User: How can a nanobody grip a mostly helical surface where oily side chains lie among charged ones? The target is UPF0122 protein DER60_00425 from Syntrophomonadaceae.

Target sequence: MLEKMERVIMQKDLYGPLLTEKQAQVLAWYYEQDLSLTEIAEQMEISKQAVYDLLRRSETTLAGYERRLGLVRRFKEIRQELEEVCALLEGSCDHDTHTRAVNTLRTLLESM

Starting nanobody: QVQLVESGGGLVQAGGSLRLSCAASGFIPNVIFMAWFRRAPGKEREFVAAITVFGGDPFYTDSVKGRFTISRDHAKNTVSLQMNSLRPEDTAVYYCATIQAFTGKTYWGQGTRVTVSA

Here is the predicted structure of the unmutated complex.
Amino acid sequence: MLEKMERVIMQKDLYGPLLTEKQAQVLAWYYEQDLSLTEIAEQMEISKQAVYDLLRRSETTLAGYERRLGLVRRFKEIRQELEEVCALLEGSCDHDTHTRAVNTLRTLLESM
Amino acid sequence: QVQLVESGGGLVQAGGSLRLSCAASGFIPNVIFMAWFRRAPGKEREFVAAITVFGGDPFYTDSVKGRFTISRDHAKNTVSLQMNSLRPEDTAVYYCATIQAFTGKTYWGQGTRVTVSA
């Protein structure tokens, strides 16, 4: 549950602009504002089943963008590497540790 | 103070070609996509094409695959959309957009009109 919510929210943050306005709105209500299907159905003046179908289609669209583009995965990888560099620099930092941190940063910049 | 300026729209016969261009000015941190959208009369805005700023991977909606090509000139900070084999259903106002990572903040141009006559 929490892992799916986090994944969908991250995908929406990156790919949300590629969605229709209705798709983006229903995802925001459900995943970010914690509205129930019934509450969303009241807001949109459609059936609860139609809300569920719209959510499913929206999630499928987001997952399709991530499958093709991989940007959520790529940014998670970059964040992990940056966190590792920060940890190296915050610890006991000899010349070899500084060299490793600088080289990691240079590799990240070149891959961008 | 970010500005996106589209150009290249106009009237064209079916089967013809147009090239749209979008120049971005001002500093936008953490841009993830440069993209084109369109809005036909009476319809919702729809995604047309995007290109990632890392790697330069293009992505297209199905109805334009094989006909449209998105490209980016990093040095000039511009994105272009080459539209070939145009059809009347491609008639719309086309919008350039940049999308910021993590926030999803989107900067929009004013749009350029494309009309495809039969």
């Amino acid at each position: 549950m929490l892992e799916k919510m986090e994944r969908v929210i991250m995908q929406k943050d990156l790919y949300g602009p590629l969605l229709t306005e209705k798709q983006a709105q229903v995802l925001a209500w459900y995943y970010e504002q914690d509205l129930s299907l019934t509450e969303i159905a009241e807001q949109m003046e459609i059936s609860k089943q139609a809300v569920y179908d719209l959510l499913r289609r929206s999630e499928t669209t987001l997952a399709g963008y991530e499958r093709r583009l991989g940007l959520v995965r790529r940014f998670k990888e970059i964040r992990q590497e940056l966190e590792e560099v920060c940890a190296l620099l915050e610890g006991s930092c000899d010349h070899d540790t500084h060299t490793r941190a600088v080289n990691t940063l240079r590799t990240l910049l070149e891959s961008m | 103070q970010v500005q996106l300026v589209e150009s290249g729209g106009g009237l064209v016969q079916a089967g013809g070609s147009l090239r749209l261009s979008c120049a971005a000015s001002g500093f936008i941190p953490n841009v993830i996509f440069m993209a084109w959208f369109r809005r036909a009369p009476g319809k919702e805005r729809e995604f047309v094409a995007a290109i990632t700023v890392f790697g330069g991977d293009p992505f297209y909606t199905d109805s334009v695959k094989g006909r449209f090509t998105i490209s980016r000139d990093h040095a000039k900070n511009t994105v272009s959309l080459q539209m070939n084999s145009l059809r009347p259903e491609d008639t719309a106002v086309y919008y350039c957009a940049t999308i910021q990572a993590f926030t999803g903040k989107t900067y929009w141009g004013q749009g350029t009109r494309v009309t495809v006559s039969a």

Expert: It has to shield the oily groups from water without stranding a charge. All structures and binding outcomes here are computed rather than measured. Numbering runs sequentially along each chain, with no antibody scheme.

At the start, binder Phe33 in CDR1 lies against target Tyr15, Leu18, Leu69 and Leu71. In CDR2, Thr52 meets target Leu71, Phe54 meets target Phe75 and Met112, and Phe59 meets target Tyr65, Arg68 and Leu69. Framework Phe37 and Phe47 cover target Leu18, while CDR3 reaches target Pro17 and Phe75.

User: Is binding preserved, improved, or reduced following T52R/F59Y?

Expert: Reduced, in the prediction, so the start remains the parent sequence, the best design so far. This design cannot be placed reliably, leaving its contacts unknown. A long, charged arginine may suit target Leu71 poorly, but the hydroxyl added at binder position 59 could also matter.

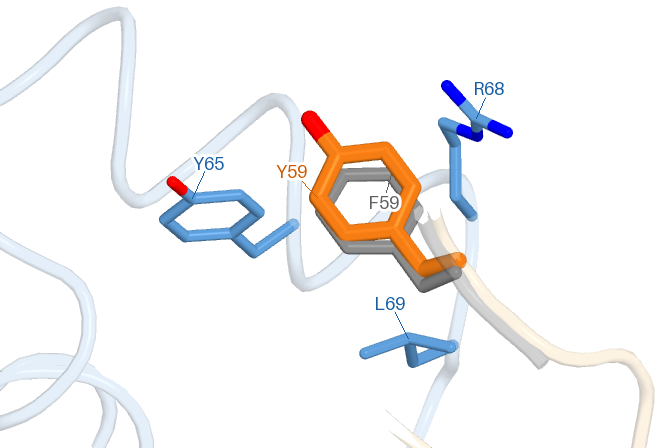
F59Y laid onto the earlier design's pose, with the old side chain gray, the new one orange, and target Tyr65, Arg68 and Leu69 blue. The close-ups each come from a single predicted structure, whose polar contacts are dashed; the text follows the consensus of the predictions, so the two can differ.

User: Does G55N leave the target bound more firmly than the parent sequence does?

Expert: Yes, far more firmly by prediction, and it is carried forward. Neither residue at this CDR2 position keeps a steady target contact. Nearby, binder Phe54 trades target Phe75 for Leu71 and Arg74. Binder Asp57 gains a salt bridge to target Arg68, which is no longer near the like charge of binder Lys65. Asparagine, being less flexible than glycine, may act by shaping the loop.

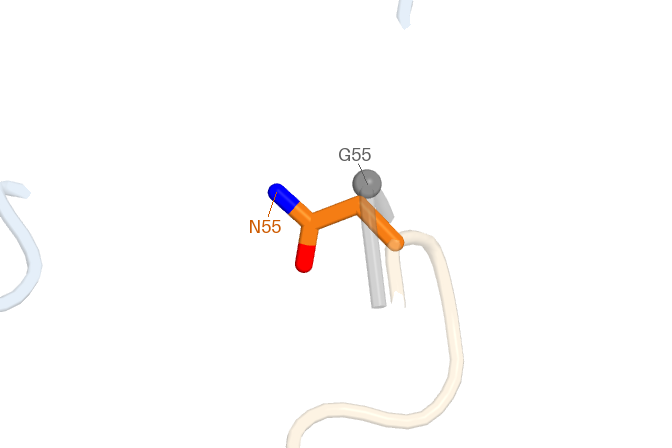
G55N, with no target residue close enough to be drawn.

User: What does P58Y/F59I do to the strength of the complex?

Expert: It is predicted to strengthen it, and both edits enter the parent sequence. Binder position 58 keeps its backbone hydrogen bond to target Arg68. Ile59 retains target Tyr65 and Leu69 and meets Arg68 in place of Leu18. Binder Thr52 gains target Leu71, although the Asp57 salt bridge disappears, as does binder Glu44's hydrogen bond to the target Glu21 backbone. This design alone cannot separate the edits.

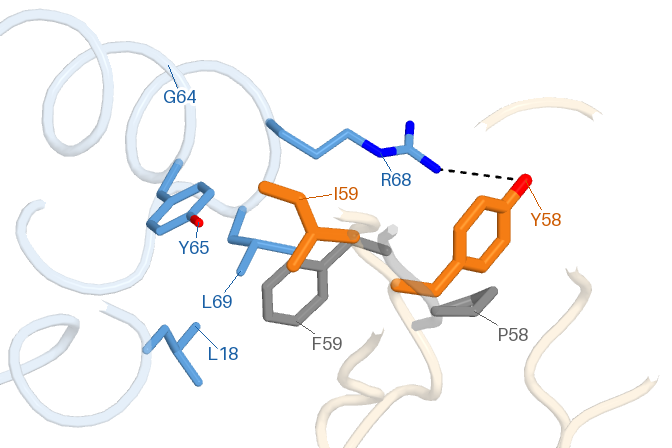
P58Y/F59I with target Leu18, Gly64, Tyr65, Arg68 and Leu69.

User: Is binding preserved, improved, or reduced with F33D/A50L/F54L?

Expert: Predicted binding is greatly reduced. Binder Asp33 only grazes target Leu71, abandoning the patch that phenylalanine covered. Leu54 keeps target Met112 but loses Leu71 and Arg74, while Leu50 meets target Leu18 as alanine did. A carboxylate facing an oily surface is a plausible cause, though any of these edits may contribute.

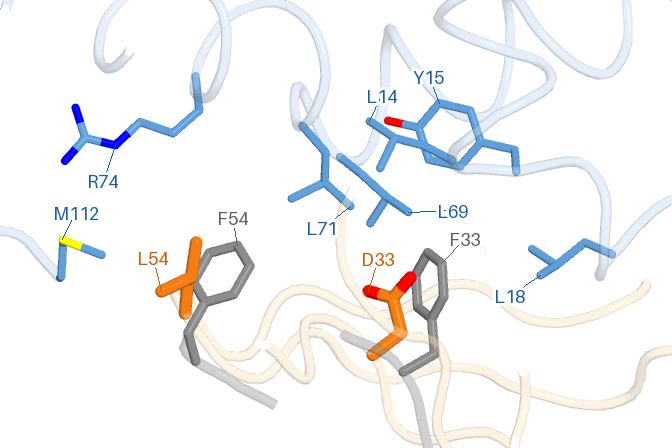
F33D/F54L with target residues including Tyr15, Leu18, Leu69, Leu71, Arg74 and Met112.

User: I'm curious whether I59F holds the target more firmly.

Expert: No, far less firmly in the model. The restored ring reaches target Leu18 instead of Arg68, while binder Phe47 loses target Tyr65 and binder Thr52 loses target Leu71. This single edit shows that Ile59 matters, perhaps because its smaller, branched shape lets neighbouring side chains settle.

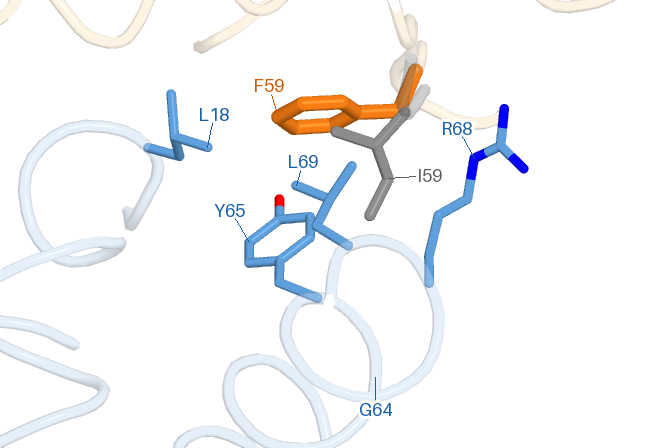
I59F with target Leu18, Gly64, Tyr65, Arg68 and Leu69.

User: What does I32L/Y58P do to the complex's strength?

Expert: Nothing notable is predicted, so the parent sequence stays. In CDR1, Leu32 keeps target Leu71 but loses Phe75. Binder Pro58 gives up the backbone hydrogen bond and only brushes target Arg68 and Leu69. Neither that bond nor the tyrosine ring appears essential.

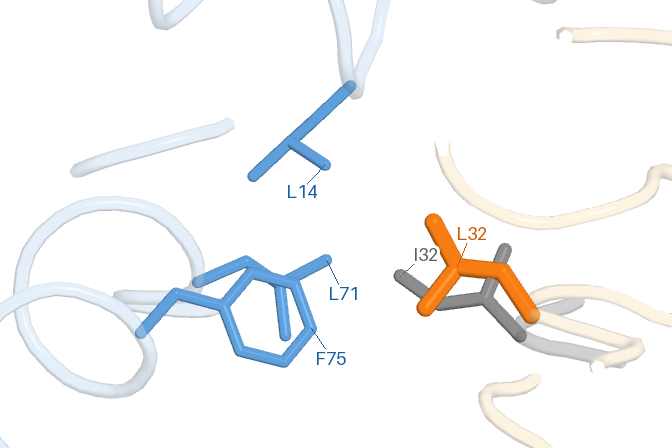
I32L with target Leu14, Leu71 and Phe75.

User: Following F54I/Y58P/G104N, is binding preserved, improved, or reduced?

Expert: Preserved, by prediction, and the edits are not kept. Binder Ile54 loses the ring's contacts with target Leu71, Arg74 and Met112, just skimming Ser111, and Pro58 again drops the bond to target Arg68. In CDR3, Asn104 hydrogen-bonds to the target Asp13 backbone and rests on Pro17, which glycine hardly reached. Gains and losses may cancel.

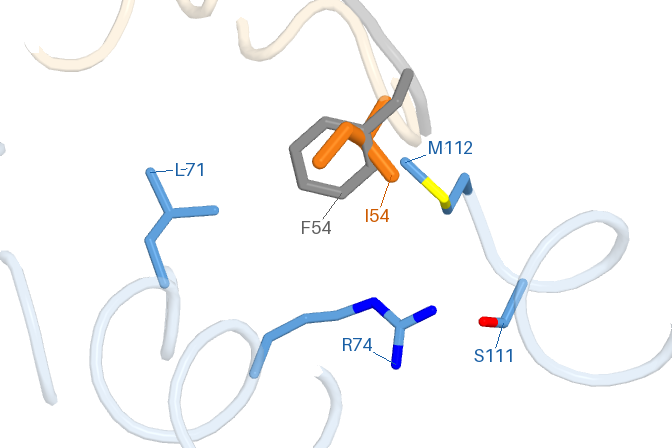
F54I with target Leu71, Arg74, Ser111 and Met112.

User: Is the target held more firmly after I32V/T52W?

Expert: No, less firmly, as modelled. Binder Val32 loses steady contact with target Leu71 and Phe75. Trp52 touches both but leaves target Leu69. Binder Phe54 loses target Leu71 and Arg74, and binder Phe102 loses target Phe75, although binder Asp57 gains a salt bridge to Arg74. The indole may crowd its neighbours, but the shorter valine could share the blame.

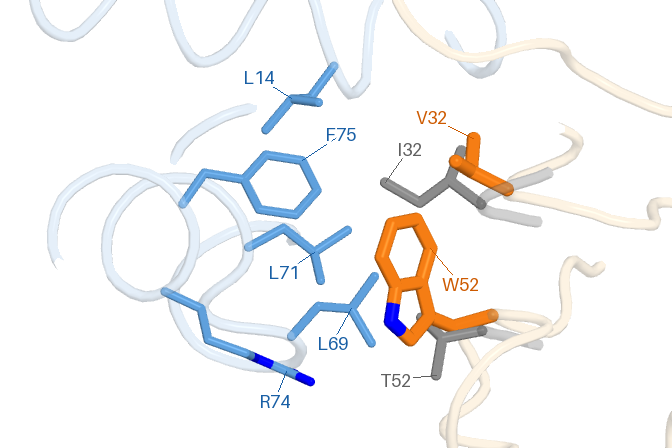
I32V/T52W with target Leu14, Leu69, Leu71, Arg74 and Phe75.

User: How does I32L/T52V/Y58P affect the strength of the complex?

Expert: It strengthens the predicted complex, and this design becomes the parent sequence. Binder Leu32 keeps target Leu71 and Phe75, Val52 keeps target Leu69 and Leu71, and Pro58 loses its backbone bond. Binder Phe54 gains target Phe75. Since I32L/Y58P alone changes little, T52V makes the difference here. Valine replaces threonine's hydroxyl with a methyl, probably a better match for leucines at nearly the same size.

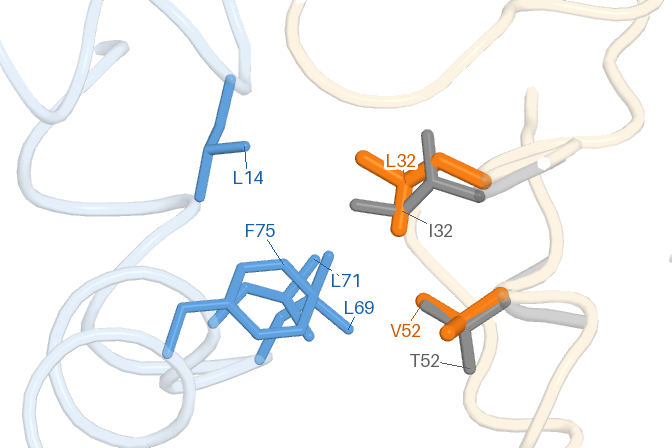
I32L/T52V with target Leu14, Leu69, Leu71 and Phe75.

User: Does I59M preserve, improve, or reduce binding?

Expert: It preserves predicted binding, and Ile59 stays. Methionine lies against the same target residues, Tyr65, Arg68 and Leu69, suggesting that an aliphatic side chain serves here with or without a branch. Binder Glu44 also gains a hydrogen bond to the target Lys22 backbone, without evident benefit.

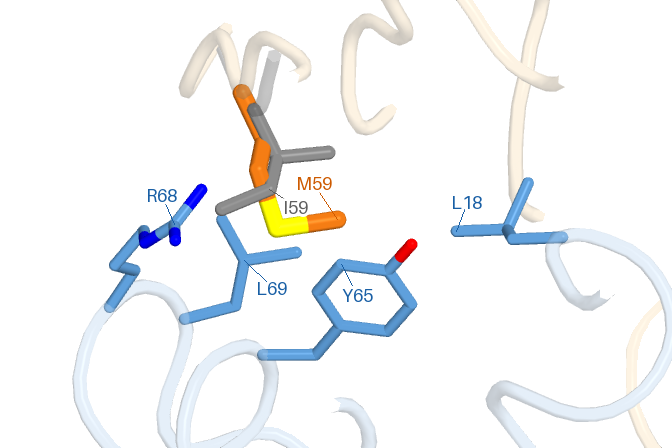
I59M with target Leu18, Tyr65, Arg68 and Leu69.

User: Does V52Y/T106M give a firmer hold than the parent sequence?

Expert: No, a looser one is predicted. Binder Tyr52 keeps target Leu71 but loses Leu69. Binder Leu32 and Phe54 both lose target Leu71, and binder Phe33 loses target Leu18. CDR3 position 106 only grazes target Pro17 with either side chain, so suspicion falls on the tyrosine.

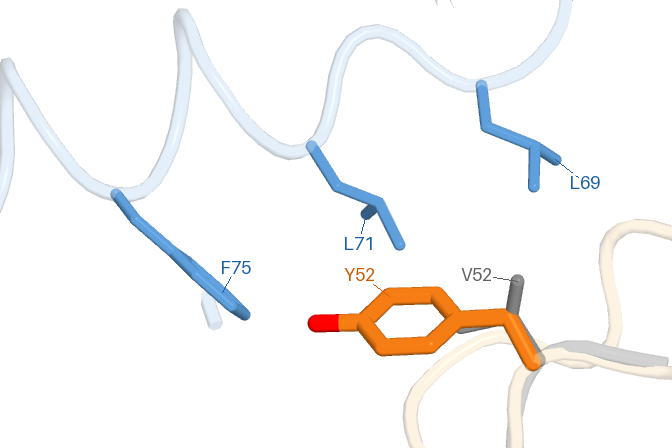
V52Y with target Leu69, Leu71 and Phe75.

User: What does V52Y alone do to the complex?

Expert: It weakens the modelled complex, so tyrosine is enough to do harm. Binder position 52 again loses target Leu69, and binder Phe54 comes away from target Leu71, Arg74 and Phe75. New contacts from binder Ala50 to target Leu18 and binder Asp57 to target Leu69 do not compensate. The ring seems too bulky for this spot.

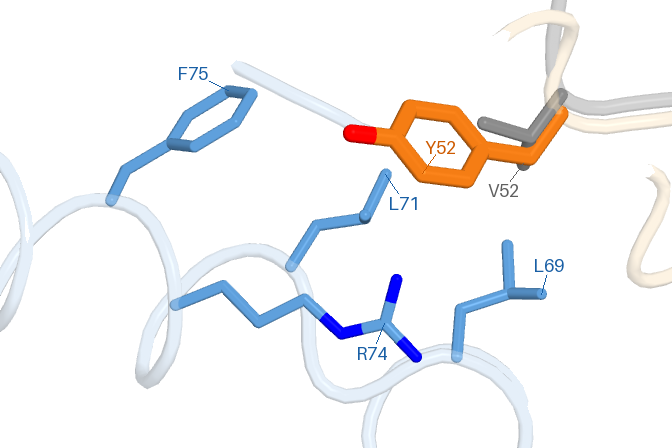
V52Y with target Leu69, Leu71, Arg74 and Phe75.

User: Is binding preserved, improved, or reduced following I99V?

Expert: Preserved, as computed, with the parent sequence unchanged. Valine is one carbon smaller but still rests on target Pro17 from CDR3. Binder Phe33 loses target Leu69 at no apparent cost.

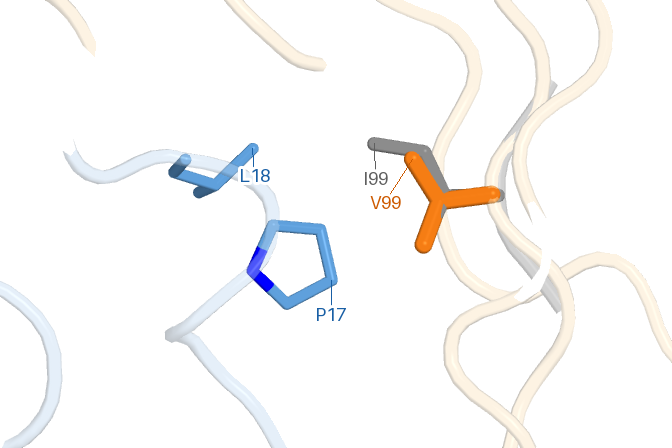
I99V with target Pro17 and Leu18.

User: I'm curious whether V52F/F54M/G104D binds the target more firmly.

Expert: No, the predicted hold is far weaker. Binder Phe52 keeps target Leu71 but loses Leu69. Met54 gives up target Leu71, Arg74 and Phe75, scarcely reaching Met112, and Asp104 loses glycine's faint touch on target Pro17. This fits the other designs with rings at binder position 52, though no edit is isolated.

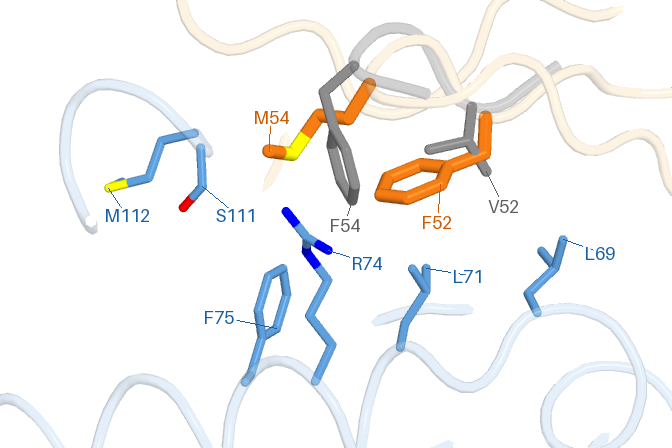
V52F/F54M with target Leu69, Leu71, Arg74, Phe75, Ser111 and Met112.

User: What does F33Y do to the strength of the complex?

Expert: Nothing notable in the prediction, so binder Phe33 stays. Tyrosine keeps target Leu18 and Leu71, loses Tyr15 and Leu69, and hydrogen-bonds to the target Leu14 backbone. That bond may repay the lost packing.

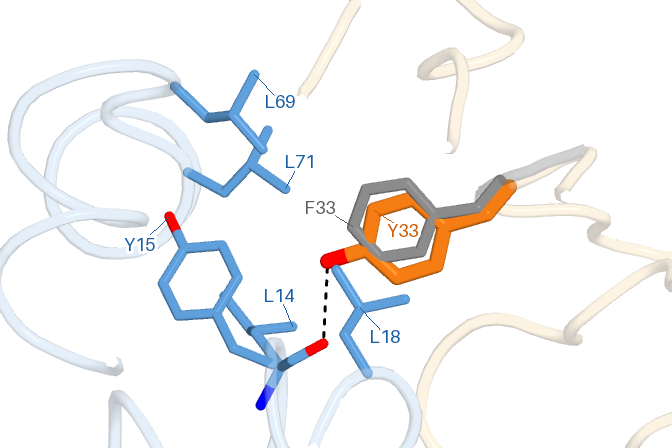
F33Y with target Leu14, Tyr15, Leu18, Leu69 and Leu71.

User: With P58R, is binding preserved, improved, or reduced?

Expert: It is expected to be preserved, and binder Pro58 stays. Where proline brushes target Leu69, arginine restores the backbone hydrogen bond to target Arg68. As with tyrosine, that bond seems to add little.

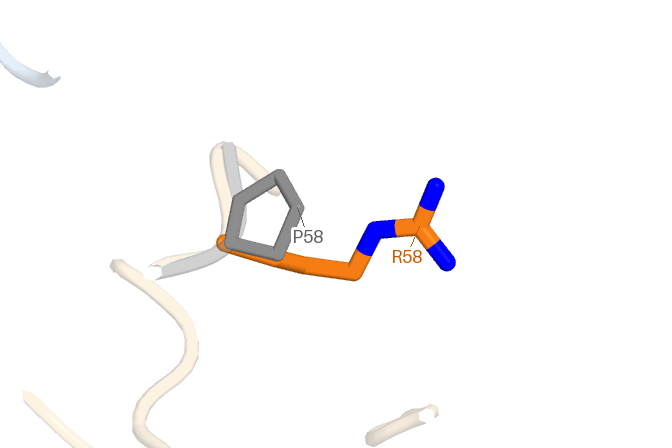
P58R, with no target residue close enough to be drawn.

User: Does N55G leave the target more firmly bound?

Expert: No, less firmly by prediction, so binder Asn55 stays. Neither residue touches the target steadily, and the contacts do not explain the loss. An effect on loop shape would fit both directions of this edit, but remains an inference.

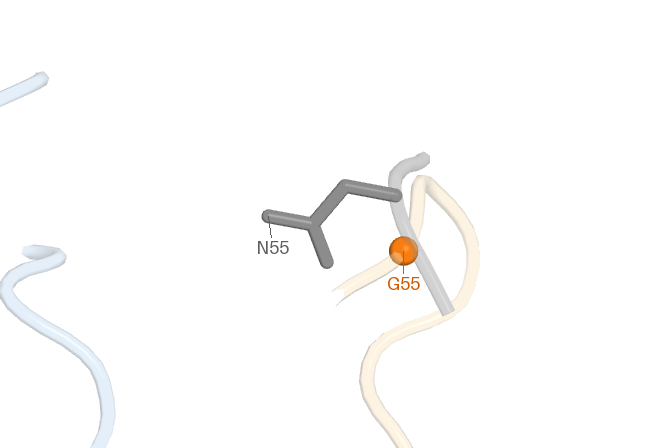
N55G, with no target residue close enough to be drawn.

User: How does F102I affect the complex's strength?

Expert: No notable change is predicted, and the edit is not kept. Binder Phe102 lies against target Leu14 and Phe75, whereas isoleucine merely skims Asp13. Binder Lys65 is also no longer near target Arg68, so either the ring contributes little or eased repulsion offsets its loss.

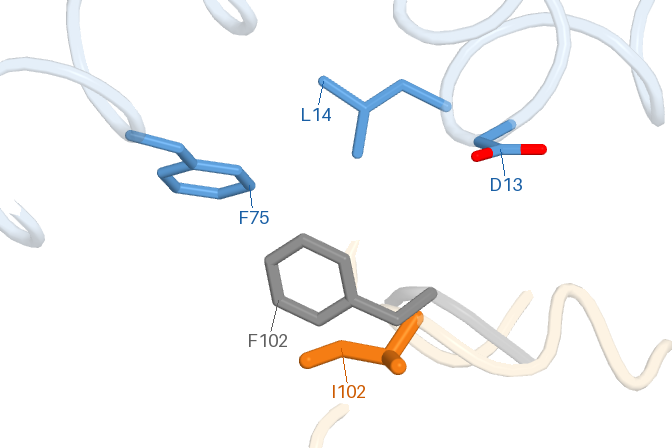
F102I with target Asp13, Leu14 and Phe75.

User: Is binding preserved, improved, or reduced following F33L/A50T?

Expert: Greatly reduced, in the model. Binder Leu33 keeps target Leu18 but loses Tyr15, Leu69 and Leu71, while Thr50 presses on target Leu18, which alanine only brushed. Target Phe75 gains binder Ala101 and loses binder Phe54. Both designs lacking a ring at binder position 33 fare very poorly, but both also alter position 50, so the cause is not isolated.

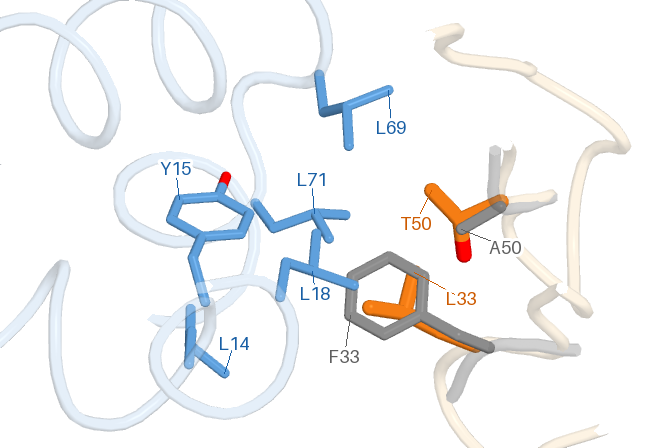
F33L/A50T with target Leu14, Tyr15, Leu18, Leu69 and Leu71.

User: Which design ranks best overall?

Expert: The one carrying I32L/T52V/G55N/F59I, which has a confidently modelled interface and is predicted to bind far better than the start.

Its sequence: QVQLVESGGGLVQAGGSLRLSCAASGFIPNVLFMAWFRRAPGKEREFVAAIVVFNGDPIYTDSVKGRFTISRDHAKNTVSLQMNSLRPEDTAVYYCATIQAFTGKTYWGQGTRVTVSA

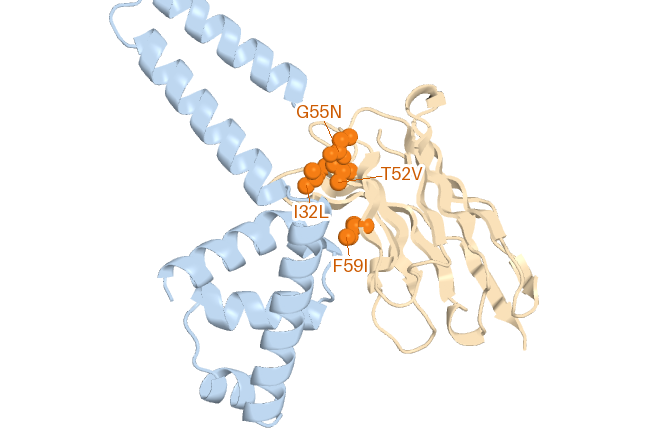
The whole final complex, with the target pale blue, the binder pale orange, and side chains that differ from the start as orange spheres.

User: What does this target want from a binder?

Expert: The predictions favor a closely fitted nonpolar cover over target Leu18, Leu69, Leu71 and Phe75. On the binder, that means an aromatic ring at 33, alongside Ala50, a compact valine at 52, and isoleucine or methionine at 59. Asparagine is favored over glycine at 55 despite making no steady contact.

Leucine or isoleucine at binder position 32, Phe54, and framework Phe37 and Phe47 complete the cover, although one design replaces Phe54 without net loss. Binder positions 58, 99 and 102 tolerate the alternatives tried.

The predictions disfavor bulky side chains at 52, phenylalanine at 59 and, less certainly, removing the ring at 33 or enlarging Ala50. They appear to reward fit against the target's leucines more consistently than extra hydrogen bonds or salt bridges.